# Design review: a minibinder for a bacterial anti-sigma factor antagonist

This site on a bacterial anti-sigma factor antagonist poses a problem of mixed chemistry. Nonpolar side chains lie among serines and threonines, with lysines and an arginine nearby, so a binder has to cover a greasy surface while accommodating the polar and charged groups around it.

Target sequence: MKIKSRIDESIAILEIEGSLSSEEKLIFEKEINQYVEKKLNLVLDLSKVTFIDSTTLGSLVKYYSIYRKENKHILMASINRQIYDVFQLTGIAKQIQIFDSTQKAIDFIRGS

Starting minibinder, 66 residues: MPSRNLFDYLLYLLENEGYDDIDLQYLYPADDGGLEVELYVYKDGERRFIILYVDKDGDVTEIYRQ

This is the structural model for those sequences.
Amino acid sequence: MKIKSRIDESIAILEIEGSLSSEEKLIFEKEINQYVEKKLNLVLDLSKVTFIDSTTLGSLVKYYSIYRKENKHILMASINRQIYDVFQLTGIAKQIQIFDSTQKAIDFIRGS
Amino acid sequence: MPSRNLFDYLLYLLENEGYDDIDLQYLYPADDGGLEVELYVYKDGERRFIILYVDKDGDVTEIYRQ
């Protein structure tokens, strides 16, 4: 797993490459926690993610709860069809908004 | 009461039952098109094992809690 991050005018953007699995949980959560501490909105760019396991689903619930309590956005962008189907079945897609691209997620935050 | 989807159920555990972490261990396909979900929840350094069933429509039932 590889994470590239940047800040675009108070929006943290995490581009994730590879698999999100239990071995990678600590790295994934460490990256997000620093942006939680800075009180930045978060966009997860999943365009290069090939696999998400059950551990990642638990992390998404946890960070959604944190972001909701802070009145900040946690959004997702550019997921493949297989991951989208899992997010539909589990209800993630009903709560964490998913965009076709990172730029559309950024535009959503700035237009709200 | 059971949530209409897995995400909402897990959120309920964190926000209403006071767990501070969740670790989904396994998702197993069931014969009827649903999922059996095995997870741990954590509070105050203690963990509990929970088994949920998610039907094909996404509705959640808690089968077991340690």
């Amino acid at each position: 797993m590889k994470i590239k991050s940047r800040i675009d005018e108070s929006i943290a953007i995490l581009e994730i490459e590879g698999s999100l699995s239990s071995e990678e949980k600590l790295i994934f959560e460490k990256e997000i926690n620093q942006y939680v501490e800075k009180k930045l909105n978060l966009v997860l760019d999943l365009s290069k993610v090939t696999f998400i396991d059950s551990t990642t689903l638990g992390s998404l619930v946890k960070y959604y709860s944190i972001y909701r309590k802070e009145n900040k956005h946690i959004l997702m962008a550019s997921i493949n069809r297989q991951i989208y189907d899992v997010f539909q079945l589990t209800g993630i897609a009903k709560q964490i908004q998913i965009f076709d691209s990172t730029q559309k997620a950024i535009d959503f935050i700035r237009g709200s | 009461m059971p949530s209409r989807n897995l995400f909402d159920y897990l959120l309920y555990l964190l926000e209403n039952e006071g767990y501070d972490d969740i670790d989904l261990q396994y998702l197993y396909p069931a014969d009827d098109g649903g999922l059996e979900v095995e997870l741990y929840v954590y509070k105050d350094g203690e963990r509990r094992f929970i088994i949920l069933y998610v039907d094909k429509d996404g509705d959640v039932t808690e089968i077991y809690r340690q």

All structures and mutation outcomes described here are computational predictions, not measurements.

At the start, the binder's first helix lays Phe7, Leu10, Leu11 and Leu14 around target Val61, while its first strand runs past target Ser54. Each variant is made from the baseline, the best design so far, and compared with it.

## 1. Leu6Gly

Binder Leu6, in the first helix, rests against target Thr90 and shares a backbone hydrogen bond with it. With glycine here, the design ranks lower. Gly6 only grazes Thr90, and binder Leu11 loses contact with target Val61. Removing the side chain probably costs packing, and glycine may also loosen the helix.

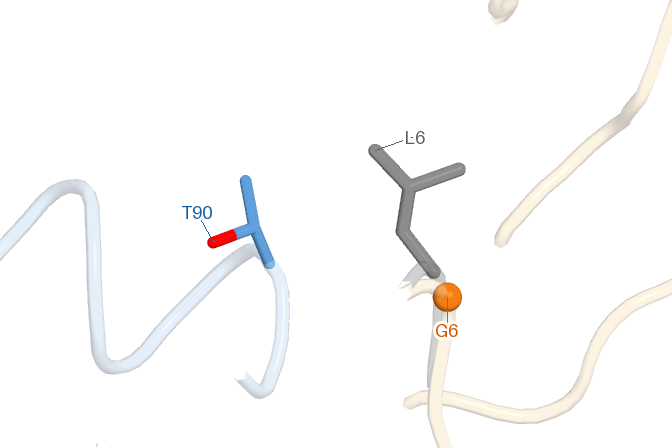
Leu6Gly beside target Thr90, with the old side chain in gray, the new residue in orange and the target in blue. These views use one predicted model apiece and draw its polar contacts as dashes; the description keeps to bonds found in a majority of the models.

## 2. Glu15Asp and Leu24His

The binder's helical Glu15 hydrogen-bonds to target Ser65, forms a salt bridge with Arg68 and lies against Lys69. Binder Leu24, on the first strand, meets target Ser54 through packing and a backbone hydrogen bond. The pair ranks below the baseline.

Asp15 keeps the hydrogen bond and pairs with both positive residues, but loses glutamate's packing. His24 trades Ser54 for a hydrogen bond to target Thr55. Either loss could outweigh the new polar contacts.

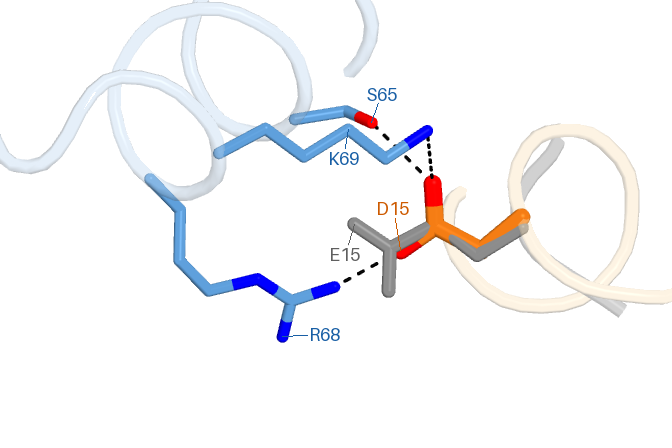
Glu15Asp with target Ser65, Arg68 and Lys69.

## 3. Asp8Glu and Leu11Met

In the binder's helix, Asp8 hydrogen-bonds to target Gln95, and Leu11 sits among target Val61, Tyr64 and Ser65. Lengthening both lowers the ranking. The new residues keep those partners, although binder Glu15 loses its packing against Ser65. The contacts explain little; more flexible side chains may be costlier to hold in place.

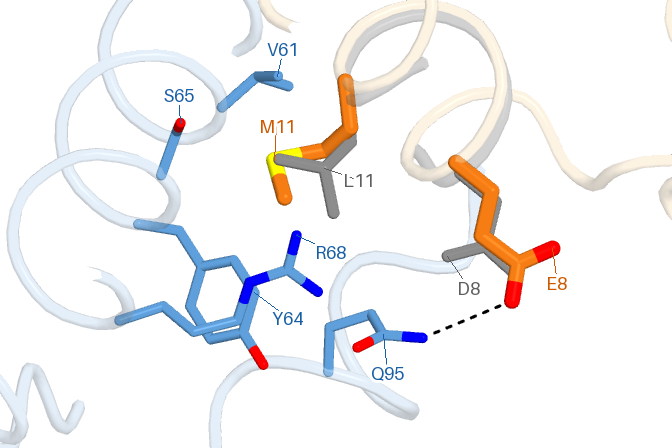
Asp8Glu and Leu11Met with target Val61, Tyr64, Ser65, Arg68 and Gln95.

## 4. Leu6Ile and Gln25Phe

Binder Leu6 contacts target Thr90, and binder Gln25 has a backbone hydrogen bond with target Ser54. This variant ranks about level and is not kept. Ile6 touches both Thr90 and target Leu57 but loses its backbone bond, while Phe25 merely brushes Ser54. Added packing may offset the lost hydrogen bonds.

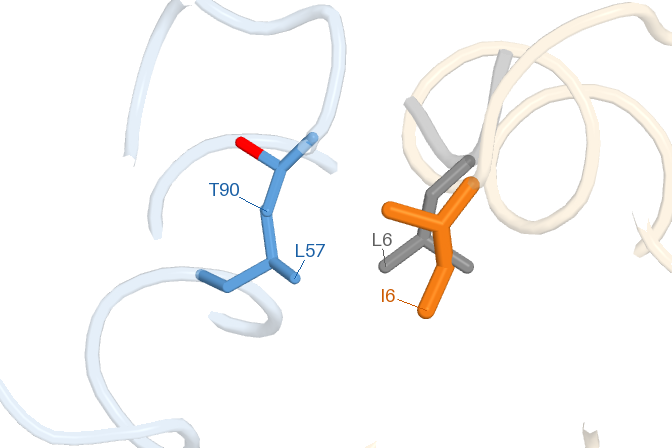
Leu6Ile with target Leu57 and Thr90.

## 5. Leu35His

On the binder's second strand, Leu35 leans against target Leu89. Histidine ranks higher here and enters the baseline. It touches the same leucine, while binder Leu6 loses its backbone bond to target Thr90, so the contacts do not account for the gain. A more polar ring may suit a partly exposed position.

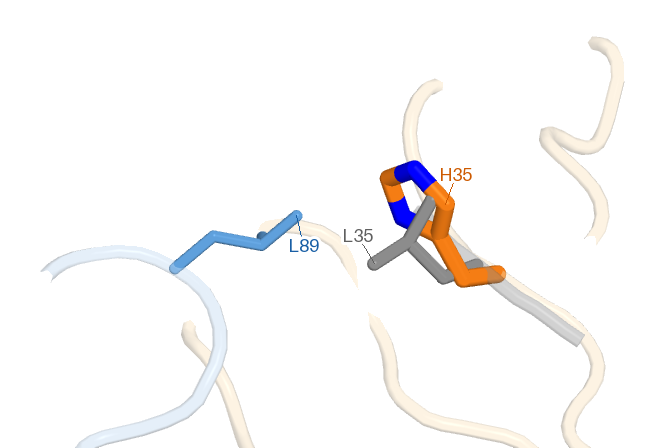
Leu35His beside target Leu89.

## 6. Asp8Tyr

Binder Asp8 offers a small, charged hydrogen-bond partner to target Gln95. The tyrosine variant ranks lower. Tyr8 keeps the bond and adds packing, but a salt bridge between binder Asp23 and target Lys25 disappears. Losing a negative charge near the start of the helix, where it is generally stabilizing, may contribute.

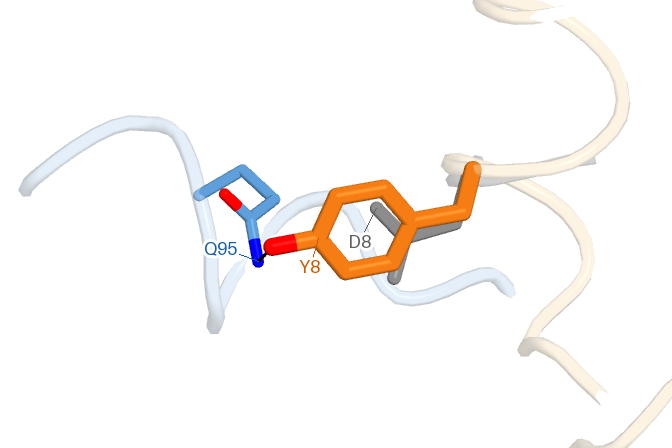
Asp8Tyr beside target Gln95.

## 7. Leu27Val

In the current baseline, the binder's first-strand Leu27 only skims target Ser54 and Leu57. Valine leaves the ranking essentially unchanged, and leucine stays. Val27 still skims Ser54, while binder His35 loses its packing against target Leu89. Position 27 appears to contribute little directly.

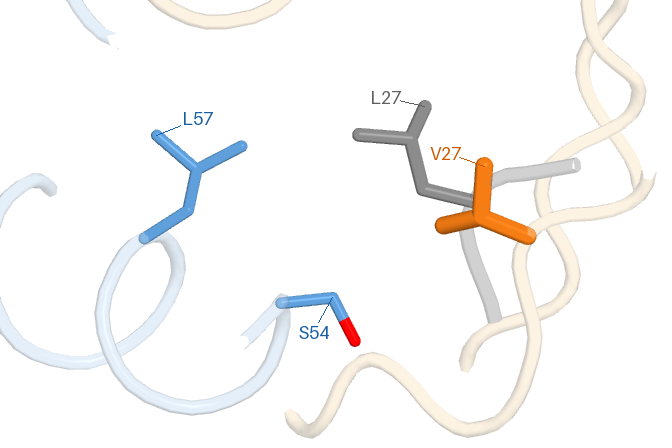
Leu27Val with target Ser54 and Leu57.

## 8. Glu15Asp and Asp23Val

Binder Glu15 reaches target Ser65, Arg68 and Lys69, while Asp23, on the binder's first strand, pairs with target Lys25. Together the mutations rank lower. Asp15 again makes polar contacts without the packing, and Val23 cannot form a salt bridge. Both Asp15 variants fall behind, suggesting that reach matters, but neither isolates that mutation.

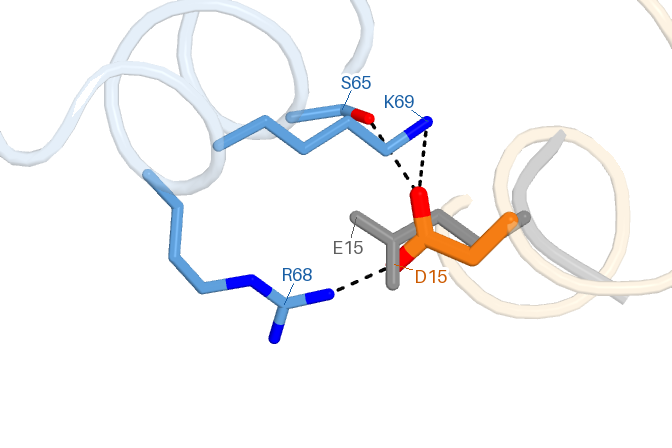
Glu15Asp facing target Ser65, Arg68 and Lys69.

## 9. Asp8Asn and Leu11Ala

Binder Asp8 bonds to target Gln95, and binder Leu11 spans target Val61, Tyr64 and Ser65. The result ranks far lower than the baseline. Asn8 touches Gln95 without a hydrogen bond, and Ala11 retains only Tyr64. A gap in the central nonpolar contact is a likely cause, though the change at position 8 may share responsibility.

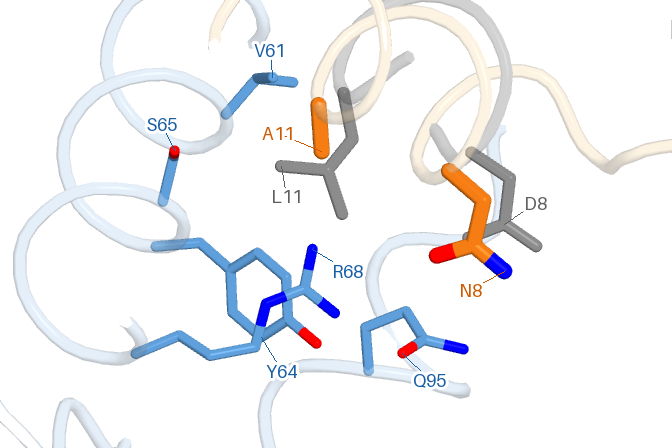
Asp8Asn and Leu11Ala with target Val61, Tyr64, Ser65, Arg68 and Gln95.

## 10. Leu11Tyr and Leu24Ile

Binder Leu11 covers target Val61, Tyr64 and Ser65, and binder Leu24 now contacts target Leu57 as well as Ser54. This combination ranks lower.

Tyr11 leaves Val61 and hydrogen-bonds to target Arg68, while the salt bridge from binder Glu15 shifts from Arg68 to Lys69. Ile24 loses Leu57 and the backbone bond to Ser54. Tyrosine may be too bulky for its slot, but the strand's losses could also matter.

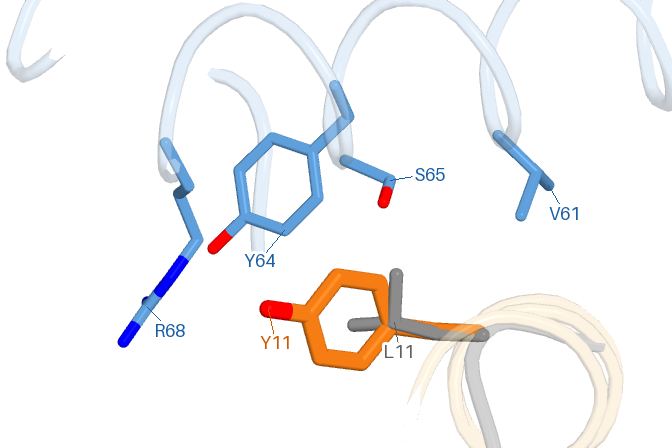
Leu11Tyr with target Val61, Tyr64, Ser65 and Arg68.

## 11. Asn5Thr and Val54Leu

Binder Asn5, in the loop before the helix, touches target Gly91. The binder's Val54, on its third strand, has no consistent target contact. The variant ranks higher, and both mutations carry forward.

Thr5 still touches Gly91, and Leu54 gains no lasting partner. The binder's Asp8 hydrogen bond, Asp23 salt bridge and Leu24 contact with target Leu57 all disappear. Contacts therefore leave the improvement unexplained; a better start to the helix or better internal packing is possible.

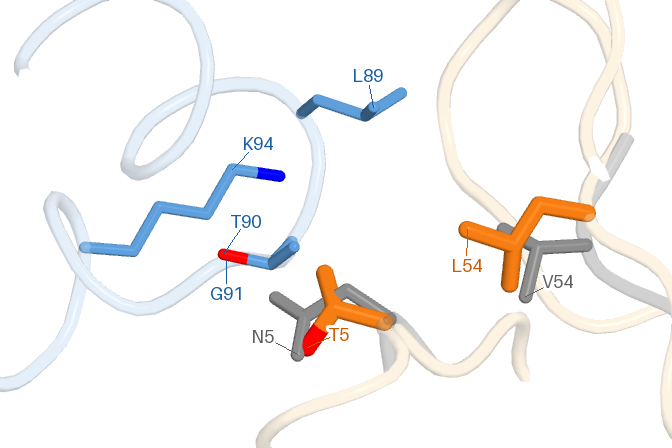
Asn5Thr and Val54Leu, shown with target Leu89, Thr90, Gly91 and Lys94.

## 12. Tyr19Phe and Leu24Val

Binder Tyr19 lies in a loop without a regular target partner. Binder Leu24 rests on target Ser54 and has backbone hydrogen bonds with it and Thr55. The ranking rises, so both mutations join the baseline.

The contacts are unchanged and offer no explanation. Valine's preference for strands may steady the bonded backbone, or phenylalanine may suit the binder's own fold.

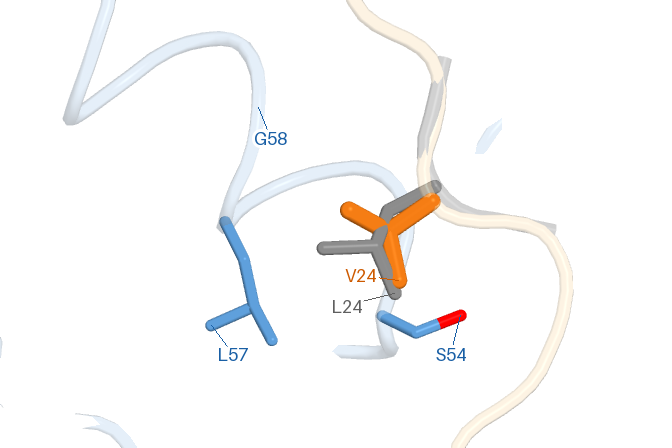
Leu24Val with target Ser54, Leu57 and Gly58.

## 13. Glu15Gln

Binder Glu15 still engages target Ser65, Arg68 and Lys69. Its neutral counterpart ranks about the same and is not adopted. Gln15 keeps only the Ser65 hydrogen bond, which suggests that the salt bridge and packing are dispensable when a polar side chain of this length remains.

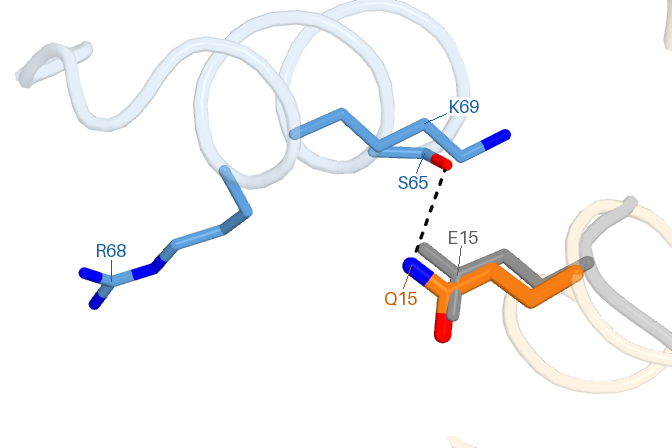
Glu15Gln with target Ser65, Arg68 and Lys69.

## 14. Leu10Ser and Asp21Glu

The binder's helical Leu10 touches target Val61. Its first-strand Asp21 forms a salt bridge with target Lys62, close to the like charge of target Glu29. Mutating both gives a lower ranking.

Ser10 still touches Val61, while Glu21 switches to target Lys25. Serine offers much less nonpolar surface, and leaving Lys62 may also hurt; the two effects cannot be separated.

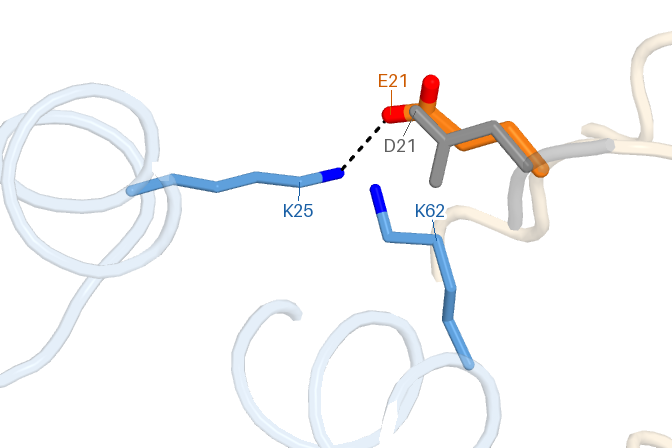
Asp21Glu with target Lys25 and Lys62.

## 15. Asp20Glu and Asp23Thr

On the binder's first strand, Asp20 makes only glancing contact with target Lys62, as Asp23 now does with target Lys25 and Thr55. The ranking hardly moves, and the baseline stands. Glu20 remains marginal, while Thr23 hydrogen-bonds to Lys25 and rests against Thr55. Binder Asp21 loses its packing against Lys62, perhaps cancelling those gains.

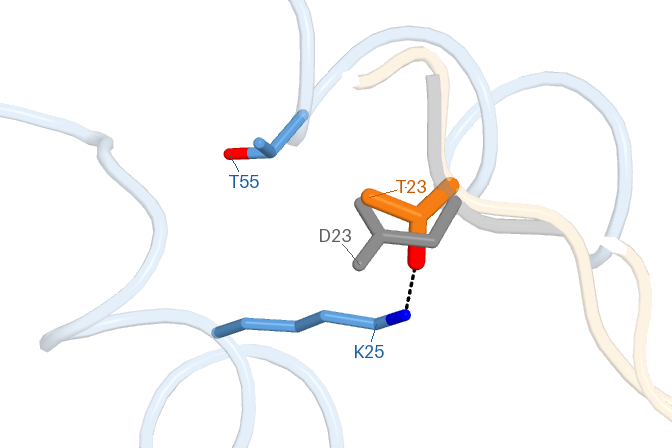
Asp23Thr with target Lys25 and Thr55.

## 16. Tyr26His

Binder Tyr26, also on the first strand, scarcely reaches target Ser54. Histidine ranks roughly even with it and is not retained. His26 is similarly peripheral, and a new backbone hydrogen bond between binder Ile22 and target Lys25 brings no evident benefit.

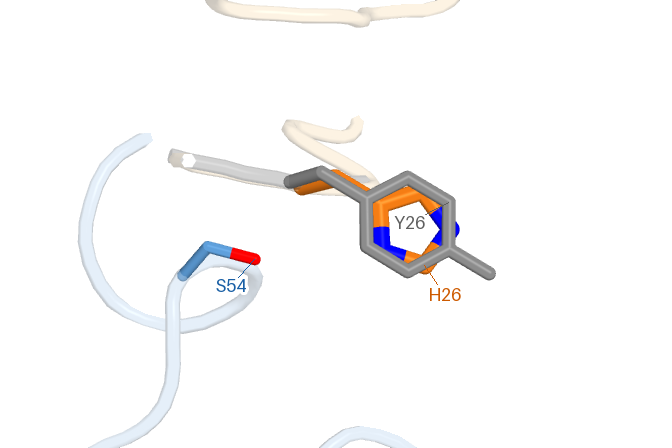
Tyr26His beside target Ser54.

## The resulting design

The best design is variant 12, carrying Asn5Thr, Tyr19Phe, Leu24Val, Leu35His and Val54Leu. It ranks far higher than the start, and its interface is predicted with confidence.

Final sequence: MPSRTLFDYLLYLLENEGFDDIDVQYLYPADDGGHEVELYVYKDGERRFIILYLDKDGDVTEIYRQ

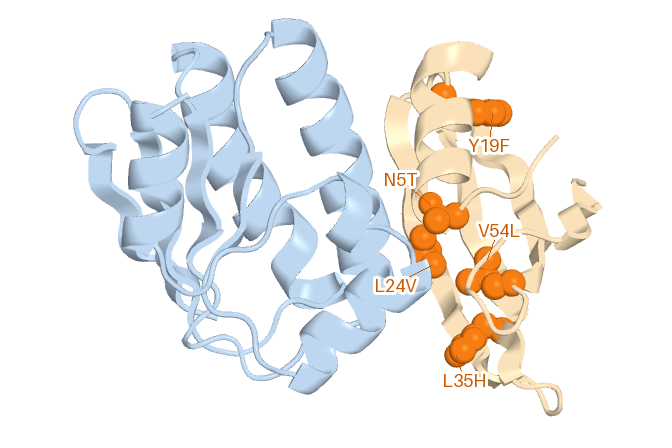
The final complex, with the target in pale blue, the binder in pale orange and the side chains that differ from the start as orange spheres.

## What this target wants

The predictions favor a nonpolar helical face over target Val61, built from binder Phe7, Leu10, Leu11 and Leu14, with Leu6 against target Thr90. Phe7 also reaches target Tyr64, Gly91, Ile92, Gln95 and Ile96, though neither it nor Leu14 is tested by mutation. Beside this face, they favor glutamate or glutamine at binder position 15 for target Ser65, and keeping aspartate at positions 8 and 21.

On the binder's strands, the preferred design has Val24 making backbone hydrogen bonds with target Ser54 and Thr55, and His35 beside target Leu89. Its Thr5, Phe19, Val24 and Leu54 are supported only as parts of paired mutations.

The predictions argue against glycine at binder position 6 and tyrosine at 8. Less directly, paired mutations caution against replacing Leu11, making Leu10 polar or shortening Glu15. Extra contacts alone are a poor guide: the higher-ranking variants leave the central helical face intact and adjust the residues around it.